User: How does this antibody Fv sit on its target, the toxin RelE from Bacteroidota?

Target: MVREIIFFETHFIEFYQKQNAKVKGKIQYVFELLKQVDRVPEKFLKHLTGSNGLYEIRIDYQSNIYRIFCCFDQGKLVVLFNGFQKKT

Starting design: VH: QITLKESGPTLVKPTQTLTLTCSFSGFSLTTSRLGVGWIRQPPGKALEWLALILSTGSKYHTTSLKTRLTISKDTSKNQVVLTMTNMDPVDTATYYCARTIINEIGNSWVLDIWGQGTTVTVSS VL: ELVLTQPPSVSAAPGQKVTISCSGSSSEFEDGYASWYQQLPGTAPKLLIYDTDERPSGIPDRFSGSKSGTSATLGITGLQTGDEADYYCGTFDPFSNEHVFGGGTELTVL

Model: The structures and binding effects here all come from computation, with nothing measured at the bench. Numbering runs sequentially along each chain.

In CDR-H2, VH T56, S58 and Y60 hydrogen-bond to target E32, while VH S55 and the backbone of VH R33, in CDR-H1, bond to target Q36. CDR-H3 lies against target Y29, E32 and L33 on the same helix and reaches target P41 in a loop. VL meets target K22, G25, K26, Y29 and Y61.

User: How does VH S55->Q change predicted binding?

Model: It erodes predicted binding severely, so the start remains the current lead. This CDR-H2 serine hydrogen-bonds to target Q36. Glutamine can also form such bonds but may be too long here, although the variant has no reliable pose to confirm that.

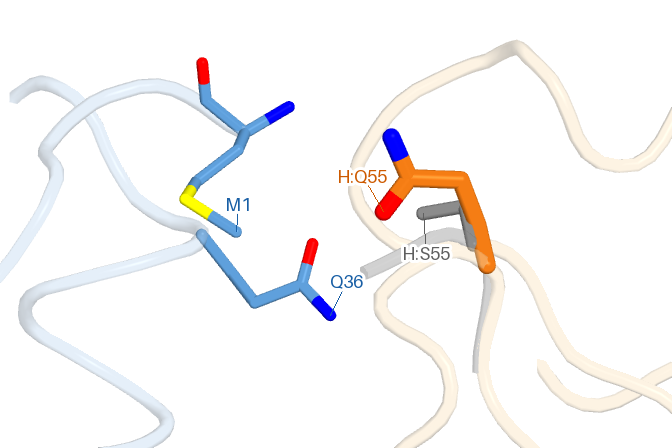
VH S55->Q near target M1 and Q36, with the old side chain gray, the new one orange and target residues blue. Dashes in these pictures mark polar contacts in a single prediction; the text goes by what most predictions agree on, which may be fewer bonds.

User: Is predicted binding lower or higher after VH W109->I?

Model: Neither; it is essentially the same, and the mutation is not kept. In CDR-H3, tryptophan rests on target Y29, E32 and L33, whereas isoleucine only grazes Y29. VH Y60 also loses its bond to target E32, and VH I105 its packing on target P41. The contacts do not explain why these losses cost so little.

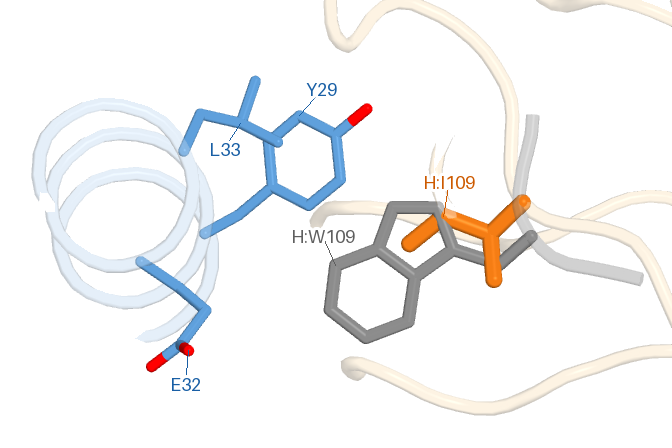
VH W109->I beside target Y29, E32 and L33.

User: Does VH S32->V strengthen or weaken the modelled complex?

Model: It strengthens it in the prediction, and this variant becomes the current lead. Both side chains at this CDR-H1 position only brush target M1, V2 and Q36. Valine may suit the nonpolar M1 and V2 better, but the contacts show no clear gain. In fact, VH S55 loses its bond to target Q36, and VH R33 and I105 lose their packing against target V37 and P41, respectively.

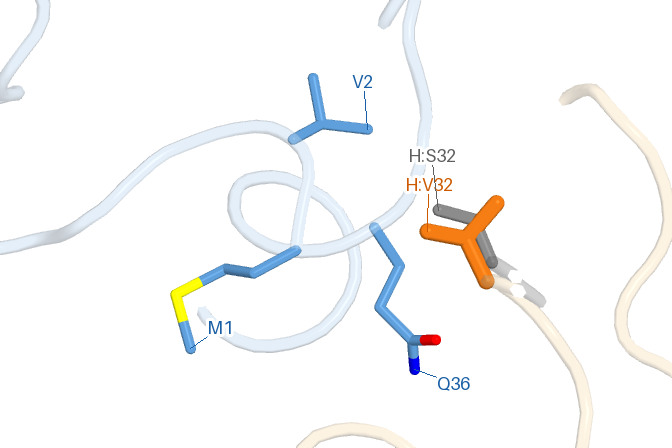
VH S32->V beside target M1, V2 and Q36.

User: Does the VH S55->M variant retain less affinity than the current lead?

Model: Yes, it is predicted to retain far less, so serine stays. VH S55 now touches target Q36 only lightly, yet the methionine variant cannot be placed with confidence. That suggests serine's small size matters even without its hydrogen bond.

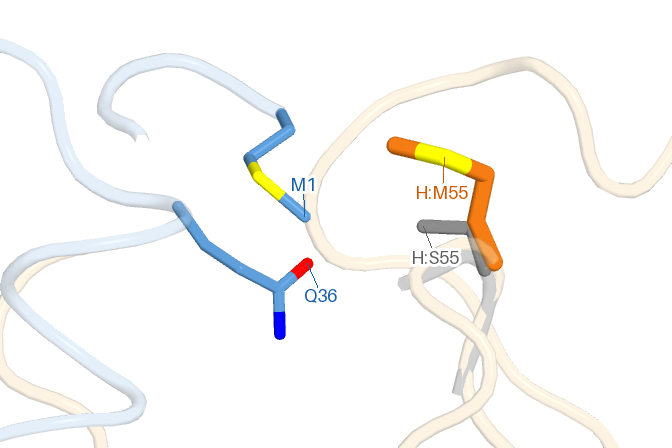
VH S55->M overlaid on the current lead's pose, near target M1 and Q36.

User: What does VH I105->E do to binding?

Model: It sharply erodes predicted binding and is dropped. This CDR-H3 isoleucine skims target L33, V37 and P41. How the variant would sit is uncertain, but a charged carboxylate is plausibly a poor neighbour for that hydrophobic patch.

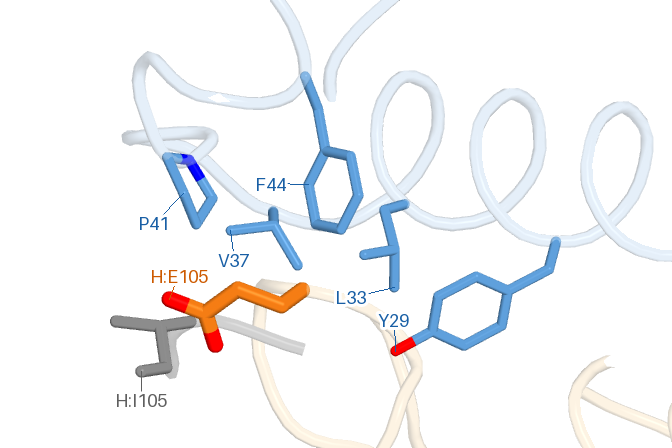
VH I105->E overlaid on the current lead's pose, near target L33, V37, P41 and F44.

User: Is binding lower or higher with VH S58->T?

Model: Much lower, as computed, so the current lead stands. The CDR-H2 serine hydrogen-bonds to target E32. Threonine keeps the hydroxyl, but its extra methyl may crowd the site or turn that hydroxyl away. No dependable pose is available to settle this.

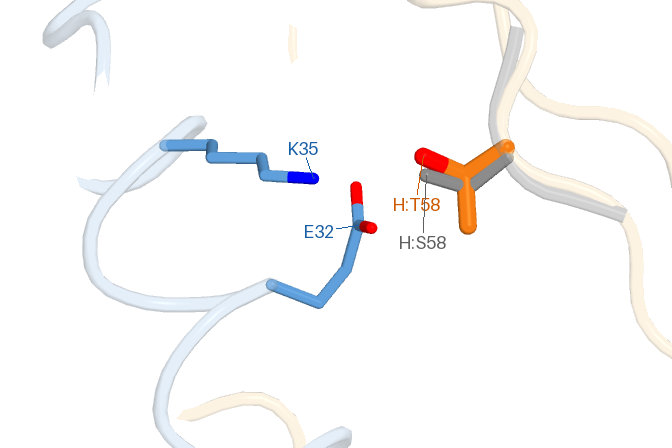
VH S58->T overlaid on the current lead's pose, near target E32 and K35.

User: Does VH W109->F make the complex stronger or weaker?

Model: Far weaker in the prediction, and tryptophan is retained. In the current lead it lies against target Y29 and E32, while the phenylalanine variant has no convincing placement. An aromatic ring alone seems insufficient. Yet smaller size is no simple explanation either, since isoleucine is tolerated in the starting design.

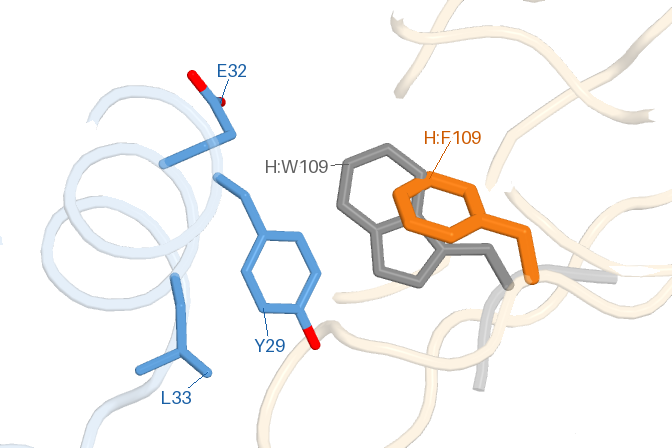
VH W109->F beside target Y29, E32 and L33.

User: With VH V32 in place, does VH S55->Q leave less affinity than the current lead has?

Model: Yes, far less is expected, and it is again set aside. Serine's light contact with target Q36 gives way to an unresolved binding mode. Glutamine fares badly in both backgrounds and methionine in this one, which points to limited room whatever the polarity.

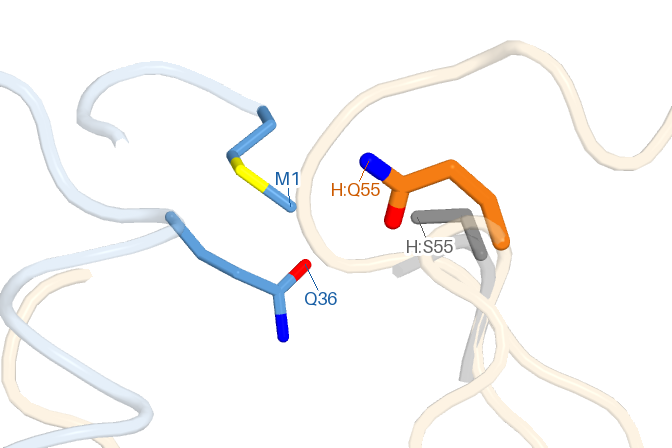
VH S55->Q overlaid on the current lead's pose, near target M1 and Q36.

User: How does VL D93->S affect binding?

Model: It greatly erodes computed binding, so aspartate stays. This CDR-L3 residue just reaches target K22, whereas serine makes no consistent contact. The negative charge may attract the lysine or help shape the loop, but so faint a contact does not itself account for the loss.

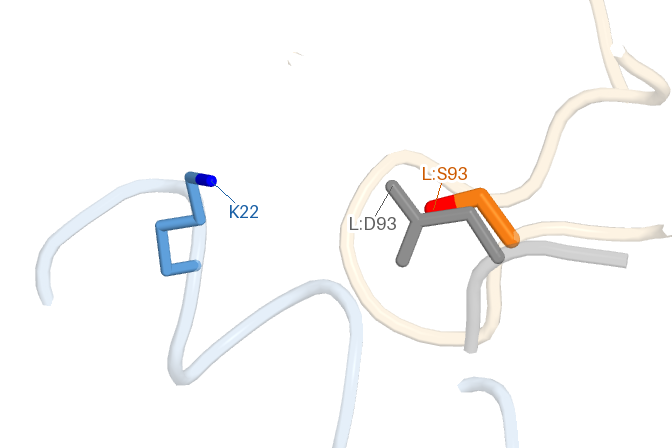
VL D93->S near target K22.

User: Does binding come out lower or higher in the VH N107->S trial?

Model: Much lower, by prediction, and the current lead is unchanged. The CDR-H3 asparagine grazes target Y29, and the serine variant yields no trustworthy pose. A shorter polar side chain may fill this space too poorly, though that is only an inference.

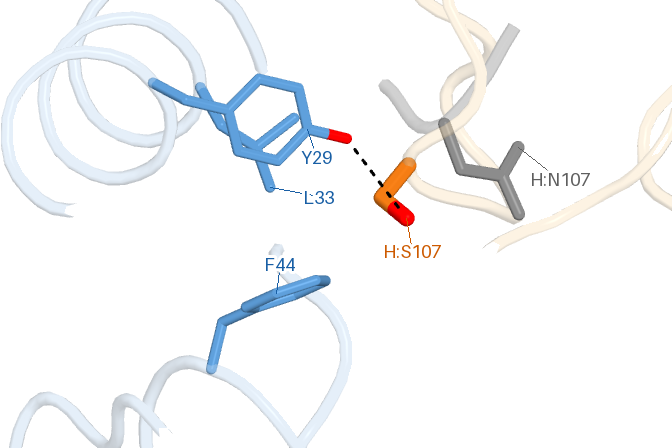
VH N107->S near target Y29, L33 and F44.

User: Does VH N103->T strengthen or weaken the complex?

Model: It strengthens the modelled complex and joins VH V32 in the current lead. The asparagine, in CDR-H3, has only marginal contact with target V37, and threonine has no lasting target contact, so the effect is probably indirect.

The loop appears to settle differently: the backbone hydrogen bond to target Y29 passes from VH G106 to VH N107. Meanwhile, VH R33 regains its packing against target V37, and VH S55 its bond to target Q36.

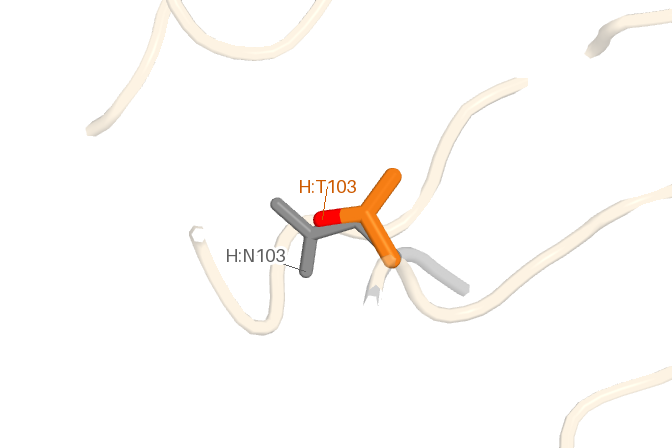
VH N103->T, with no target residue close enough to be drawn.

User: Does the VH N107->L variant hold less affinity than the current lead?

Model: No, it is predicted to hold more, and it becomes the current lead. With VH T103 present, the asparagine already rests against target L33 and P41. Leucine keeps those contacts and the backbone bond to target Y29, and adds target V37 and F44. A sizeable nonpolar side chain likely suits this hydrophobic patch, which also fits serine's poor showing.

Other shifts may contribute. VH V32, I102 and W109 gain packing against target V2, L33 and Q36, respectively. In exchange, VH R33 and W109 lose packing against target Q36 and Y29, respectively, and VH Y60 loses its bond to target E32.

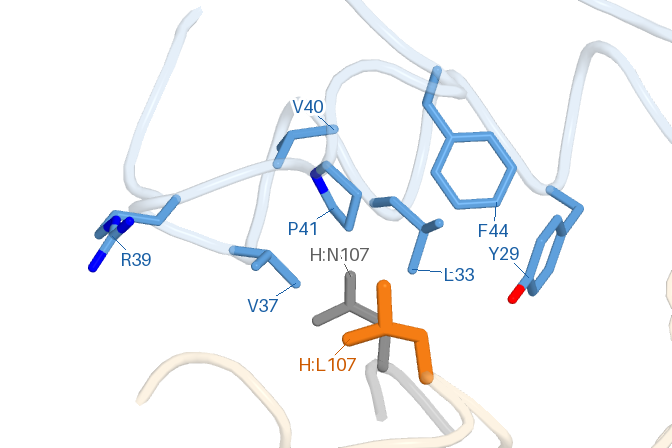
VH N107->L among target Y29, L33, V37, P41 and F44.

User: What is the effect of VL P94->E on binding?

Model: It leaves predicted binding about as it is, so proline stays. At this CDR-L3 position, both residues lie against target K26 and Y29 and form a backbone-to-backbone hydrogen bond with K26. Glutamate adds a salt bridge to that lysine, and VL E28 gains contact with target Y61. The cost of shedding water and losing proline's rigidity may offset those gains.

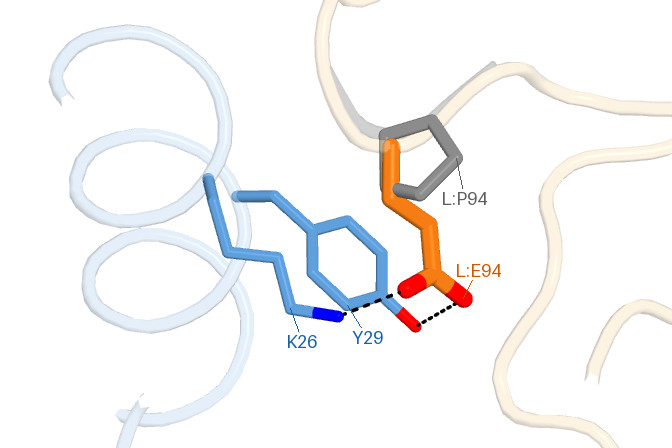
VL P94->E beside target K26 and Y29.

User: Is binding lower or higher after VL F95->Q?

Model: Far lower in the prediction, so it is not carried forward. The CDR-L3 phenylalanine nestles against target K22, K26 and Y61, while glutamine keeps only K22 and Y61. The ring probably covers the lysines' hydrocarbon stems and the tyrosine better than an amide can.

VL E28 also loses its salt bridge to target K22, and VH V32 its packing against target V2. VH W109 shifts from target Q36 to Y29. Restored contacts of VH R33 with target Q36 and VH Y60 with target E32 apparently do not compensate.

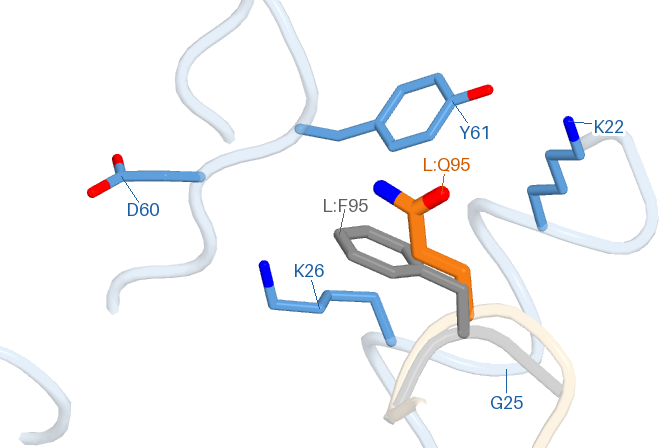
VL F95->Q beside target K22, K26 and Y61.

User: Does VL E28->R strengthen or weaken the complex?

Model: It greatly weakens the predicted complex, and glutamate stays. This CDR-L1 residue forms a salt bridge with target K22. The variant cannot be positioned reliably, but reversing the charge would be expected to turn that attraction into repulsion.

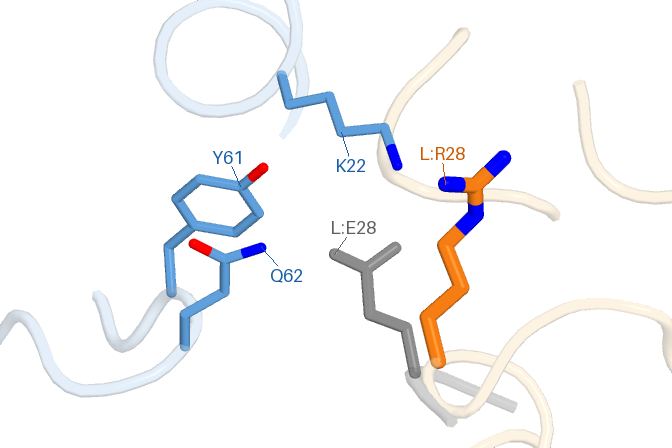
VL E28->R overlaid on the current lead's pose, near target K22, Y61 and Q62.

User: Which design ranks highest overall, and what does this target want from a binder?

Model: The top variant carries VH S32->V, N103->T and N107->L, and its predicted binding is far better than the start's, with a confidently modelled interface.

Final design: VH: QITLKESGPTLVKPTQTLTLTCSFSGFSLTTVRLGVGWIRQPPGKALEWLALILSTGSKYHTTSLKTRLTISKDTSKNQVVLTMTNMDPVDTATYYCARTIITEIGLSWVLDIWGQGTTVTVSS VL: ELVLTQPPSVSAAPGQKVTISCSGSSSEFEDGYASWYQQLPGTAPKLLIYDTDERPSGIPDRFSGSKSGTSATLGITGLQTGDEADYYCGTFDPFSNEHVFGGGTELTVL

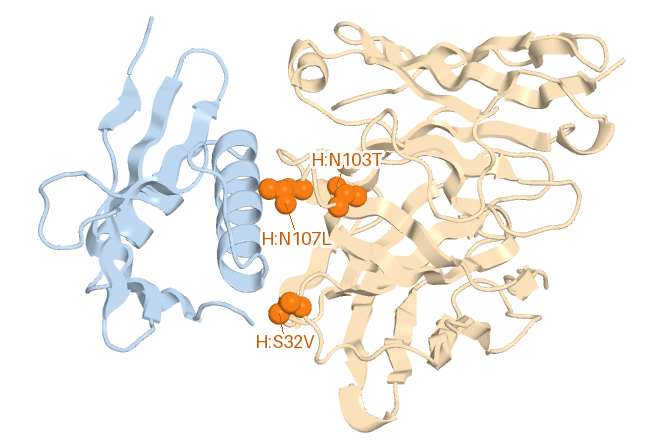
The whole final complex, with the target pale blue, the binder pale orange and the side chains that differ from the start as orange spheres.

The predictions favor nonpolar side chains at the target's hydrophobic spots: VH L107 against target L33, V37, P41 and F44, VH I102 against target L33, and VH V32 against target M1 and V2. They also prefer threonine at VH 103, probably for loop shape. Facing target Q36 and E32, they favor small serines at VH 55 and 58, alongside the hydrogen bonds from VH T56 and the VH R33 backbone.

On the light chain, they favor acidic VL E28 and D93 near target K22, and aromatic VL F95 across target K22, K26 and Y61. VL F92 and P94 cover target Y29, though glutamate does about as well at VL 94.

They argue against longer side chains at VH 55, threonine at VH 58, glutamate at VH 105, serine at VH 107 and phenylalanine in place of VH W109. They likewise disfavor giving up either acid near target K22 or trading the VL F95 ring for an amide.